Scientist: The target is a cupredoxin domain-containing protein from Silvimonas, possibly just one domain of it: MRKHLLALALASAALTATAWAEEPYEIKIEFKDGKASPTELVVPTGKKIRVVVSNTGSQAVEFESTQLRKEKVLGPGVTSSVILAPLSAGEYTWFDDFHQTTAKGKIIAK

The starting antibody Fv, numbered sequentially along each chain, is: VH: EVQLQQSGAELVRPGASVKLSCTASGFTGTHLFIHWVKQRPEQGLEWIGRIILELGAARYAPKFQDKATITADTSSNTAYLQLSSLTSEDTAVYYCTRRIEGRGSGMDYWGQGTTLTVSS VL: DIQMTQTTSSLSASLGDRVTISCRASQDIYKYLNWYQQKPDGTVKLLIYYASNLASGVPSRFSGSGSGTDYSLTISNLEQEDIATYFCQQKHKSPITFGGGTKLEIK

Modelled complex:
């Protein structure tokens, strides 16, 4: 009983700690009709990152990053995500391919 | 089996327009990118543009912005390339090709090509 | 626009040879470089994507390498079916651009 209770407590604390330690660090980017918000996002180094991308506009969006090697198409009203492997310190640019000059930004890992 | 079936050869007069088709079959997954590529012997391969088939959202090379219109019919998985104000410079083989979503992906399936001849 | 240059427009080789086809970009393309084979009948096939990844169904005698501005396609143990024109293509920046092609002939 003490082993099962300790295992449950350790599993709860370990699942909680493991879930928190293994859960990706989440950031959100909204694209709307040629604009992106926010345009700068800070993330920790050494952790997986979940980038939640939403298209709240009426036009197609193509989330792209050369440095991150990511491409995600979003139809109007669609929310999706991409997972990033742990990043080294630095800046990583992204953009909406349909509005490259107005809907862009960077992820800053530190 | 994934296939891209293109419409047949066209012989047209200068100043006319033409609409070429490319039908995808056997495709699985989301977001099919259909690209159009022009080939003339002396000019090599030129990218015209592409469309995201299920969204009808097209992008063009600047050179073809005023020449080409790329459209789609998602119910039949067909992309179209319309070329306007035809001249002898539009005489070429036109390929459609597909690419899956992914920054490092390539054009992994190609249609058989459609020969367009613009002749007076 | 990114210019893609294949300085060798035509290449002649014997069966069993190892051949290397070069491609140079006018600026860094960060390995966003693909290779295509066009057979004499006009059929086109992807050989290599992202500089060095072998496409599905492509024989292992094909390989790609390179980084920065300089890339190459190598065909080891050349076979009759390898008679074709080979094109490089960058996908780093729009518009997508192709090299001028290298026509491979068997002696």
């Amino acid at each position: 009983m003490r082993k099962h209770l300790l295992a449950l407590a350790l599993a709860s604390a370990a699942l909680t700690a493991t879930a928190w330690a293994e859960e990706p660090y989440e950031i959100k980017i909204e694209f709307k009709d040629g604009k992106a918000s926010p345009t700068e996002l800070v993330v920790p180094t050494g952790k997986k990152i979940r980038v939640v991308v939403s298209n709240t506009g009426s036009q197609a969006v193509e989330f792209e990053s050369t440095q991150l090697r990511k491409e995600k198409v979003l139809g109007p009203g669609v929310t999706s995500s991409v997972i990033l492997a742990p990043l080294s310190a630095g800046e990583y640019t992204w953009f909406d391919d349909f509005h490259q000059t107005t809907a862009k930004g960077k992820i800053i890992a530190k | 089996e994934v296939q891209l079936q293109q419409s047949g050869a066209e012989l047209v007069r200068p100043g006319a327009s033409v609409k070429l088709s490319c039908t995808a079959s056997g495709f699985t997954g989301t977001h099919l990118f259909i690209h159009w590529v022009k080939q003339r012997p002396e000019q090599g391969l030129e990218w015209i543009g592409r469309i995201i088939l299920e969204l009808g959202a097209a992008r063009y090379a600047p050179k073809f912005q005023d020449k080409a219109t790329i459209t789609a019919d998602t119910s039949s998985n067909t992309a179209y390339l319309q070329l306007s104000s035809l001249t002898s410079e539009d005489t070429a083989v036109y390929y459609c090709t597909r690419r899956i979503e992914g920054r490092g992906s390539g054009m992994d399936y190609w249609g058989q090509g459609t020969t367009l001849t613009v002749s007076s | 626009d990114i210019q893609m240059t294949q300085t060798t427009s035509s290449l002649s080789a014997s069966l069993g040879d190892r051949v290397t086809i070069s491609c140079r970009a006018s600026q860094d393309i960060y390995k966003y470089l693909n290779w295509y084979q066009q057979k004499p009948d006009g059929t086109v096939k992807l050989l290599i994507y992202y500089a060095s990844n072998l496409a599905s169904g492509v024989p292992s005698r094909f390989s790609g390498s390179g980084s920065g501005t300089d890339y190459s396609l190598t065909i080891s143990n050349l076979e009759q079916e390898d008679i074709a024109t080979y094109f490089c293509q960058q996908k780093h920046k729009s518009p997508i651009t192709f090299g001028g092609g290298t026509k491979l002939e068997i002696k």

All structures and binding effects here are predicted from computer models, with nothing measured.

Scientist: The first round is VH G102F, in CDR-H3, where the glycine's backbone hydrogen-bonds to target Glu71. Is the variant predicted to bind more tightly or more loosely than the start?

Colleague: Far more loosely, and it cannot be placed reliably on the target. The loop probably needs glycine's flexibility or small size to bring its backbone this close.

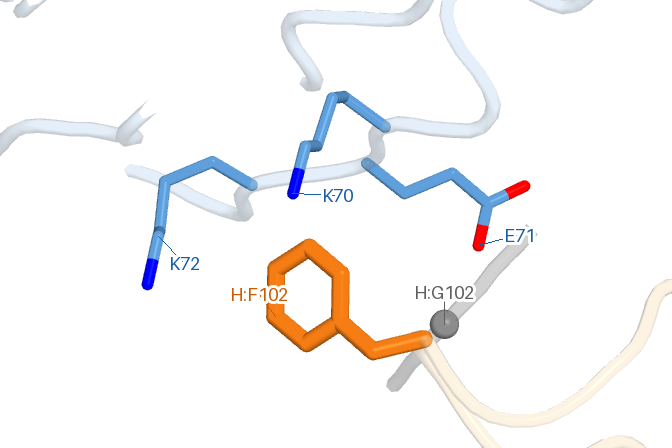
VH G102F near target Lys70, Glu71 and Lys72, with the old side chain gray, the new one orange and target residues blue. The close-ups each come from a single predicted structure, whose polar contacts are dashed; some don't hold up in repeat predictions, and the text doesn't count them.

Scientist: Next is VH A57D/R59G, in CDR-H2. Both old residues lie against target Phe98, and VH Arg59 also salt-bridges target Asp97 and hydrogen-bonds to its backbone. Is predicted binding worse?

Colleague: Yes, far worse, with no dependable binding arrangement. Removing a positive charge and adding a negative one near target Asp97 plausibly hurts, though the swaps can't be separated.

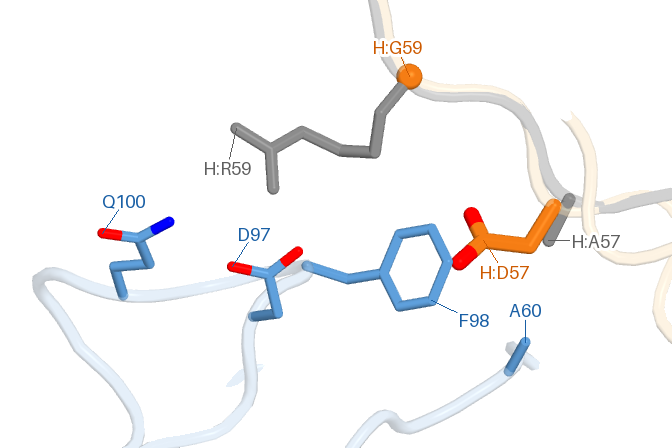
VH A57D/R59G, overlaid on the earlier design's pose, near target Asp97 and Phe98.

Scientist: Take VH G104E with VL K91R. Neither old residue, in CDR-H3 and CDR-L3 respectively, holds a lasting contact. How does this fare in the predictions?

Colleague: Better, and both swaps carry forward. VH Glu104 forms a salt bridge with target Arg69, and VL Arg91 with target Glu71, while VH Phe33 loses touch with target Glu62. Matching neighbouring opposite charges likely explains the gain, though either swap could dominate.

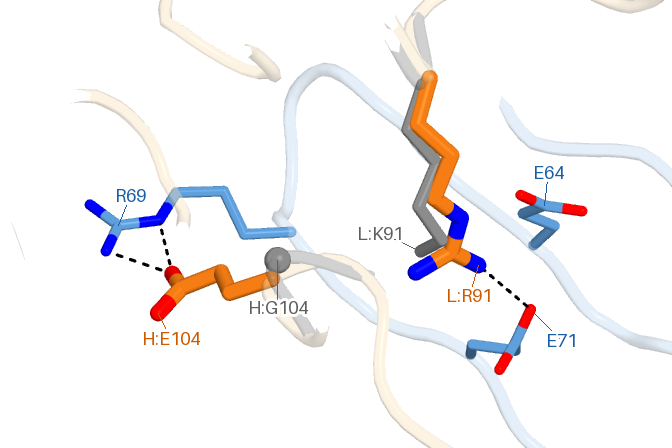
VH G104E and VL K91R near target Glu64, Arg69 and Glu71.

Scientist: Now VH A57V/R103Y with VL Y50T/R91T. VH Ala57 touches target Phe98, and VH Arg103 salt-bridges target Glu64 while lying along Arg69 and Lys70. VL Tyr50 hydrogen-bonds to target Arg69, and VL Arg91 pairs with target Glu71. Is this expected to help?

Colleague: No, it is predicted to be very detrimental, and no credible complex emerges. Stripping both arginines from an acidic surface is a likely cause, but no swap is isolated.

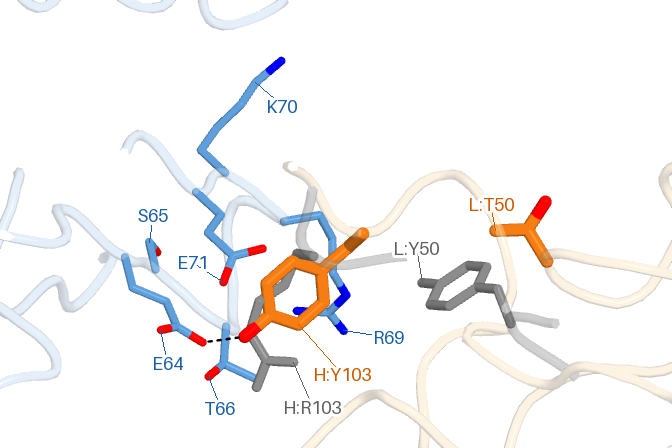
VH R103Y and VL Y50T near target Glu64, Thr66, Arg69 and Lys70.

Scientist: With VH R59P and VL R91Q, the arginines paired with target Asp97 and Glu71 change. Is modelled binding tighter or looser than for the best design so far?

Colleague: Much looser. VH Pro59 only grazes target Asp97, and VL Gln91 finds no stable partner. CDR-H2 contacts shift too: target Phe98 meets VH Ala58 instead of Ala57, and VH Leu55 reaches target Ala60. That apparently can't replace the lost charge pairs.

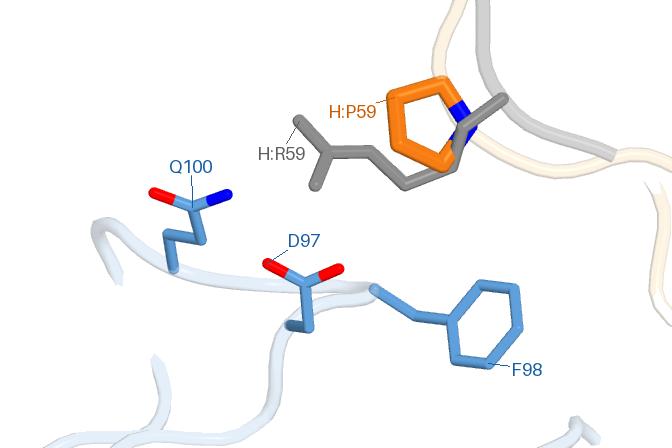
VH R59P near target Asp97, Phe98 and Gln100.

Scientist: Consider VH F33L/L55F/A57G with VL Y32W. The old VH residues rest against target Val73, Gly75 and Phe98 respectively. VL Tyr32 touches target Thr66 and hydrogen-bonds to its backbone. Does predicted binding suffer?

Colleague: Yes, greatly. VH Phe55 spreads over target Ala60, Val73 and Gly75, but VH Leu33 and Gly57 hardly reach the target. VL Trp32 touches target Thr66 and Arg69 without the hydrogen bond. The larger rings may not repay what is lost, though blame can't be assigned.

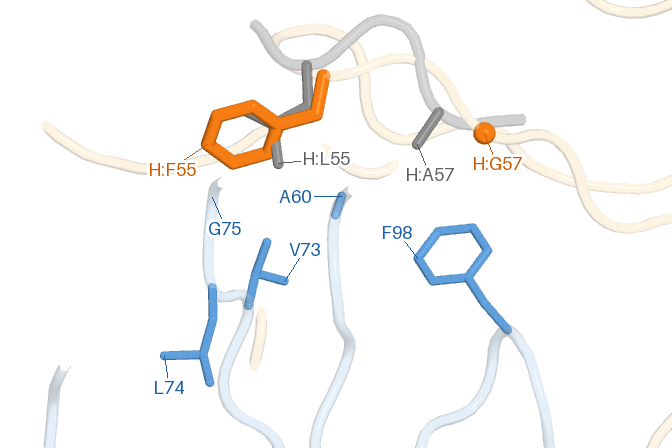
VH L55F/A57G near target Ala60, Val73, Gly75 and Phe98.

Scientist: How does VH A58T fare in the models? This CDR-H2 alanine just brushes target Phe98.

Colleague: About equally, so it isn't kept. Threonine is just as peripheral, which probably explains the tolerance. Elsewhere, VL Tyr30 gains contact with target Thr66, and VH Arg59 loses it with target Phe98.

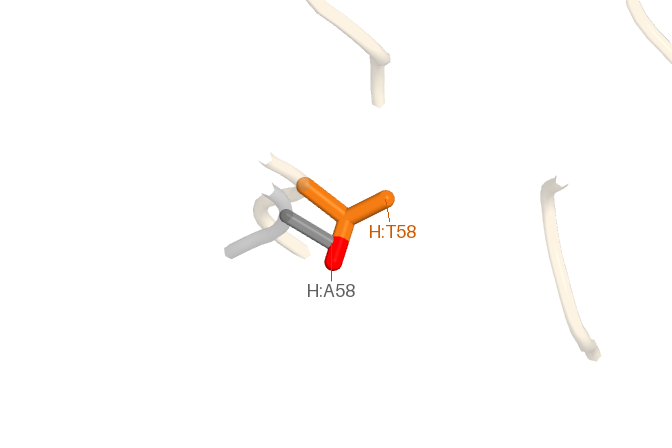
VH A58T, with no target residue near enough to draw.

Scientist: Can VH H31Y be expected to improve engagement? The CDR-H1 histidine sits against target Val73.

Colleague: No, the predicted effect is negligible, and the design stays as it is. Tyrosine covers the same valine, so either ring seems to serve.

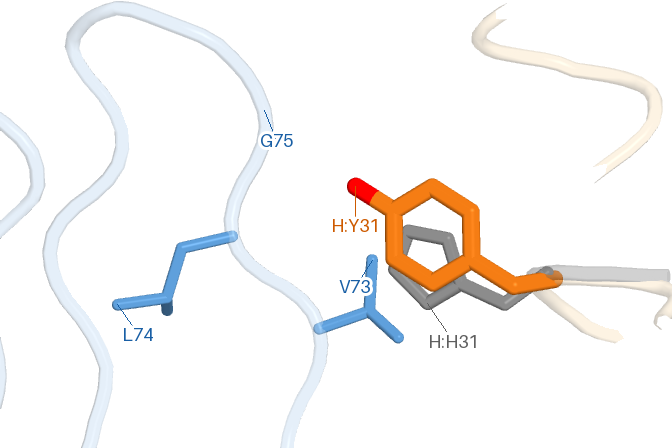
VH H31Y near target Val73, Leu74 and Gly75.

Scientist: Then VH F33Y with VL Y32D. The phenylalanine touches target Val73, and the tyrosine holds target Thr66. Tighter or looser, by prediction?

Colleague: Looser. VH Tyr33 keeps target Val73 and hydrogen-bonds to target Glu62, and VH Arg103 gains contact with target Glu71. But VL Asp32 disengages, perhaps being too short to reach target Thr66. Either swap could carry the cost.

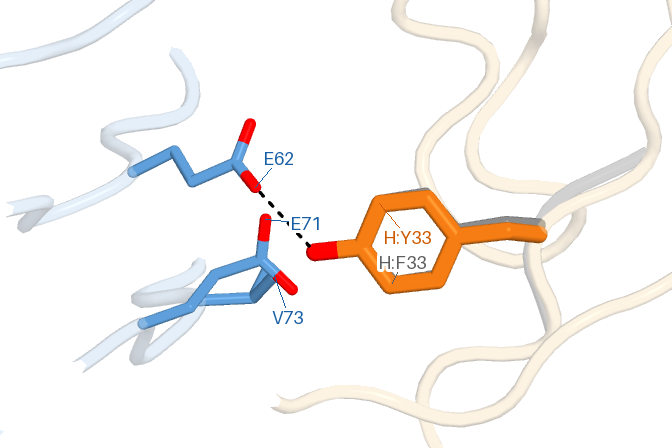
VH F33Y near target Glu62, Glu71 and Val73.

Scientist: In VH I100G/E104V, the isoleucine skims target Glu71 and the glutamate pairs with target Arg69. Is the variant computed to bind worse than the best design so far?

Colleague: Yes. Neither replacement keeps a contact, and VH Glu101 loses its packing against target Lys72 and its hydrogen bond to the Val73 backbone. Valine can't form the salt bridge, and the extra glycine may loosen CDR-H3.

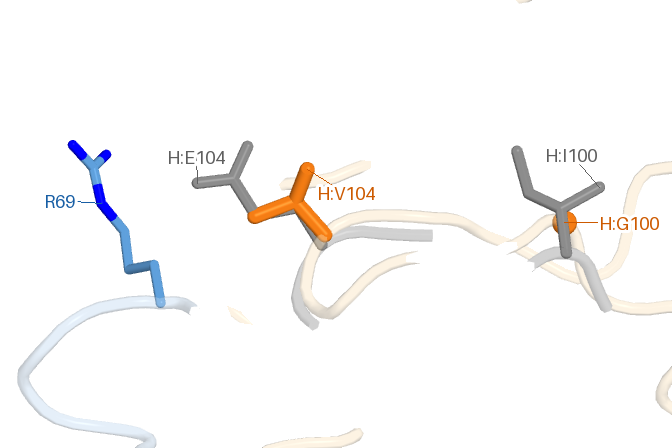
VH I100G/E104V near target Arg69.

Scientist: Next, VH H31G/I52L/A57P with VL Y50D. VH His31 and Ile52 touch target Val73, VH Ile52 and Ala57 touch target Phe98, and VL Tyr50 lies against target Arg69 with a hydrogen bond. How does it fare?

Colleague: Far worse in the predictions, with no trustworthy placement to inspect. Reshaping the cover over the target's hydrophobic side chains could be responsible, as could losing the tyrosine.

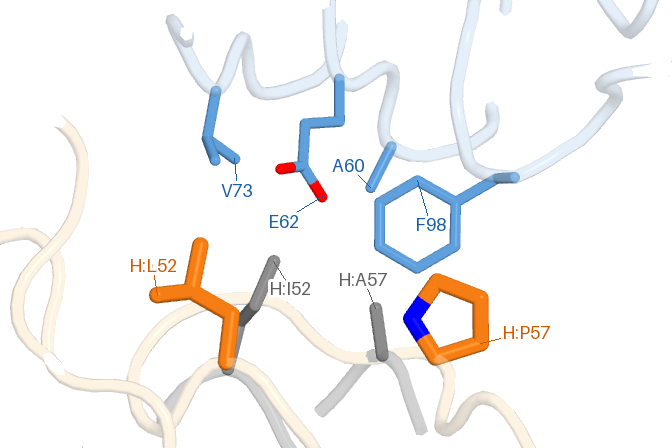
VH I52L/A57P near target Ala60, Glu62, Val73 and Phe98.

Scientist: VH E104Y alone replaces the glutamate that salt-bridges target Arg69. Is that beneficial in the models?

Colleague: No, it is strongly detrimental. Tyrosine still lies against the arginine, while VH Phe33 regains target Glu62 and VL Arg91 adds a salt bridge to target Glu64. Even so, a bulky neutral ring seems a poor substitute for the negative charge.

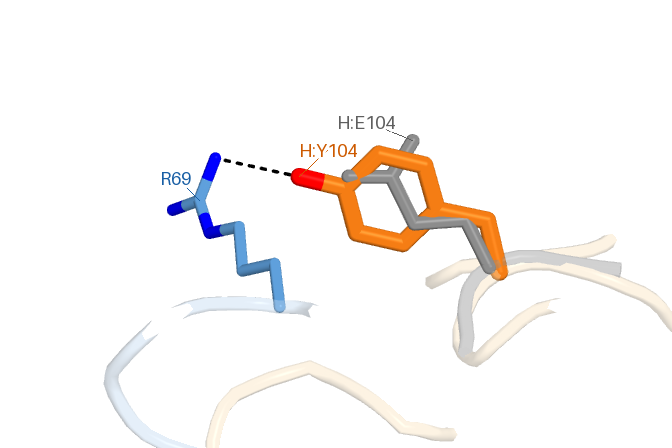
VH E104Y near target Arg69.

Scientist: VL H92G changes a CDR-L3 histidine that leans on target Thr66. Is predicted binding tighter or looser?

Colleague: Tighter, making this the best design so far. Glycine scarcely meets the threonine, but VL Tyr30 now rests against it. Removing the histidine may relieve crowding. That tyrosine contact also appeared with VH A58T without benefit, so it can't be the whole explanation.

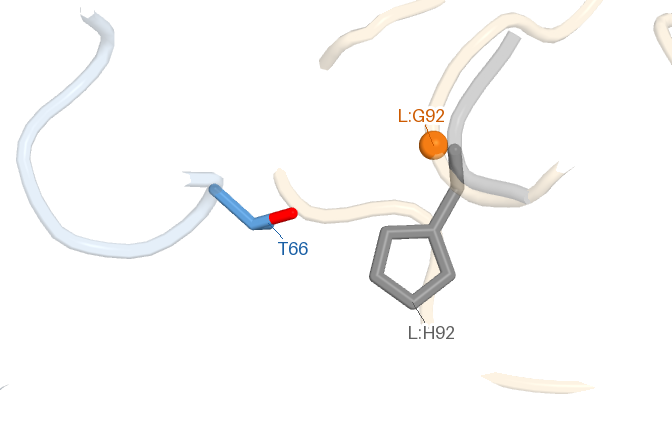
VL H92G near target Thr66.

Scientist: VH G56R changes a CDR-H2 glycine with no regular target contact. Is the variant predicted to be worse?

Colleague: No, it is equivalent and isn't adopted. The arginine finds no partner, so its charge presumably adds little. VH Glu101 loses its salt bridge to target Lys72 at no evident cost.

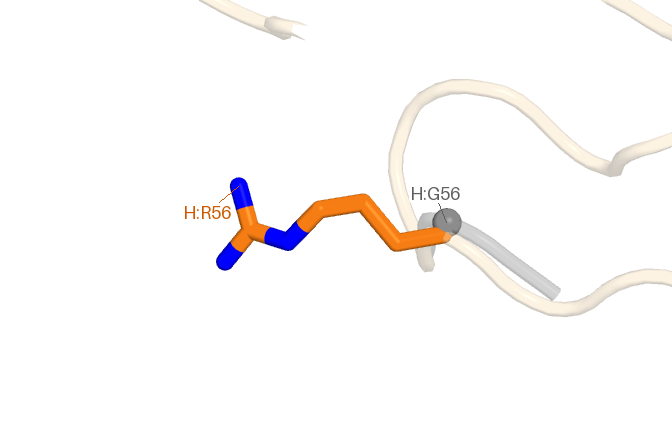
VH G56R, with no target residue near enough to draw.

Scientist: What about VH G29D/H31Y/F33L/A58T? In CDR-H1, VH Gly29 has no lasting contact, while VH His31 and Phe33 touch target Val73. VH Ala58 brushes target Phe98. How does modelled binding compare with the best design so far?

Colleague: It is better, and all four swaps carry forward. VH Tyr31 covers target Val73 and now hydrogen-bonds to the Gly75 backbone. VH Leu33 and Thr58 make only glancing contact, VH Asp29 makes none, and the bridge from VH Glu101 to target Lys72 is lost. VH H31Y and A58T were each neutral earlier. The smaller leucine may let the tyrosine settle differently, but that remains a guess.

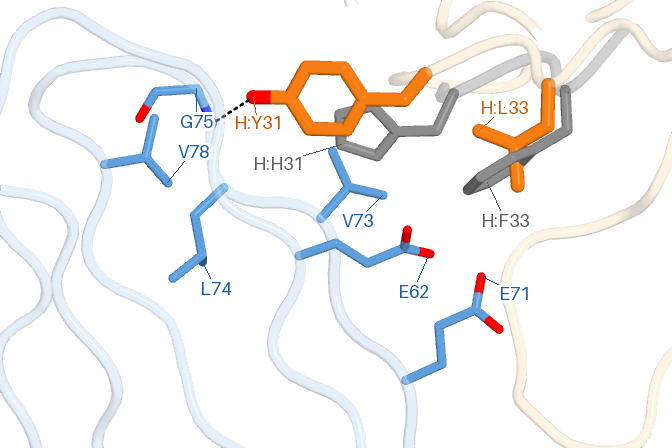
VH H31Y/F33L near target Glu62, Val73 and Gly75.

Scientist: Now VH L33Y/E104D. The leucine lightly touches target Val73, and the glutamate lies along target Arg69 in a salt bridge. Is this expected to be beneficial?

Colleague: No, predicted binding falls sharply. VH Asp104 keeps the bridge, VH Tyr33 hydrogen-bonds to target Glu62 and touches Glu71, and VL Tyr32 reaches target Arg69. However, VH Ile52 and Arg59 lose their packing with target Phe98, and VH Leu55 loses target Gly75. The bulkier ring or shorter acid may shift CDR-H2 off its patch.

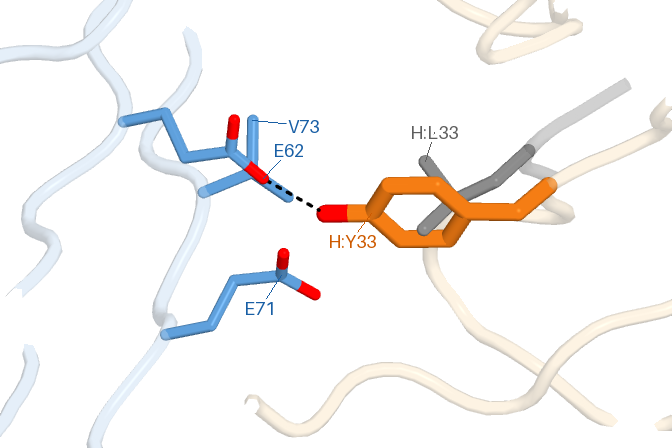
VH L33Y near target Glu62, Glu71 and Val73.

Scientist: VL I96L alters a CDR-L3 residue with no persistent target contact. Is binding computed to be tighter or looser?

Colleague: Neither, so isoleucine stays. Leucine also makes no contact, and a similar hydrophobic side chain probably changes little here.

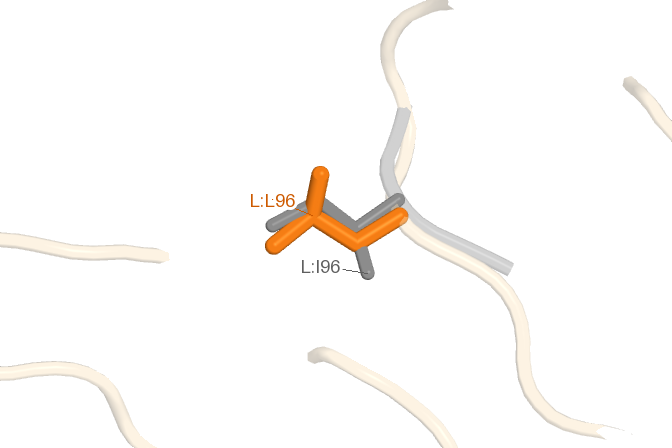
VL I96L, with no target residue near enough to draw.

Scientist: Take VH L55I with VL Y32W. The leucine rests on target Ala60 and Gly75, and the tyrosine hydrogen-bonds to the backbone of target Thr66. Is predicted binding worse?

Colleague: Yes, far worse. VH Ile55 keeps the same partners. VL Trp32 touches target Thr66 and Arg69, but the backbone hydrogen bond disappears, as does the one from VH Arg103 to target Thr66. That points toward the tryptophan, although it never appears alone.

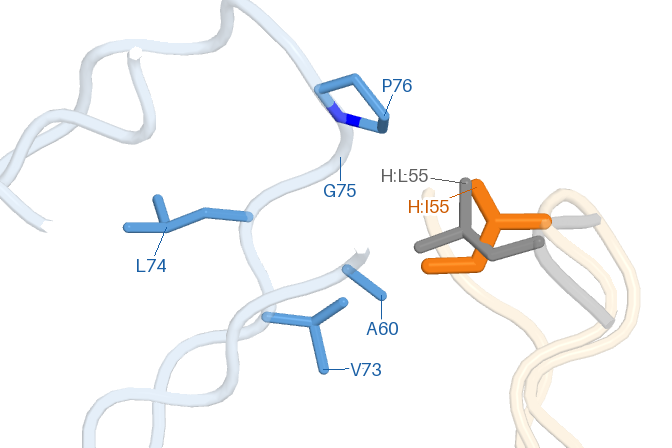
VH L55I near target Ala60, Val73 and Gly75.

Scientist: Which design comes out best overall?

Colleague: The one with VH G29D/H31Y/F33L/A58T/G104E and VL K91R/H92G. It is predicted to bind far better than the start, through a confidently modelled interface.

Its sequence is: VH: EVQLQQSGAELVRPGASVKLSCTASGFTDTYLLIHWVKQRPEQGLEWIGRIILELGATRYAPKFQDKATITADTSSNTAYLQLSSLTSEDTAVYYCTRRIEGRESGMDYWGQGTTLTVSS VL: DIQMTQTTSSLSASLGDRVTISCRASQDIYKYLNWYQQKPDGTVKLLIYYASNLASGVPSRFSGSGSGTDYSLTISNLEQEDIATYFCQQRGKSPITFGGGTKLEIK

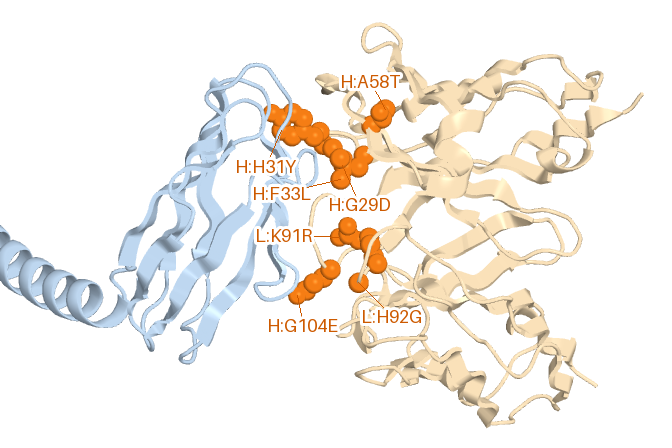
The final complex, with the target pale blue, the binder pale orange and side chains that differ from the start as orange spheres.

Scientist: So what does this target want from a binder?

Colleague: The predictions favor matched charges. Arginines at VH 50 and 59 meet target Asp97, with VH Arg50 also reaching Glu62. VH Arg103 meets target Glu64, and VH Arg99 and VL Arg91 meet target Glu71. Target Arg69 is best served by glutamate at VH 104, alongside VL Tyr50.

They also favor a snug cover over target Val73, Gly75 and Phe98, supplied by VH Tyr31, Ile52, Leu55 and Ala57, with VH Glu101 bonding to the Val73 backbone. Around target Thr66, they favor tyrosines at VL 30 and 32 and glycine at VL 92.

The clearest things to avoid are large rings at VH 102 and 104. Variants that remove interface arginines, replace VL Tyr32 or VH Ala57, or put tyrosine at VH 33 also do poorly in the models, though always in combination with other swaps. Added contact is not enough when it comes at the expense of these charge pairs, hydrogen bonds and hydrophobic packing.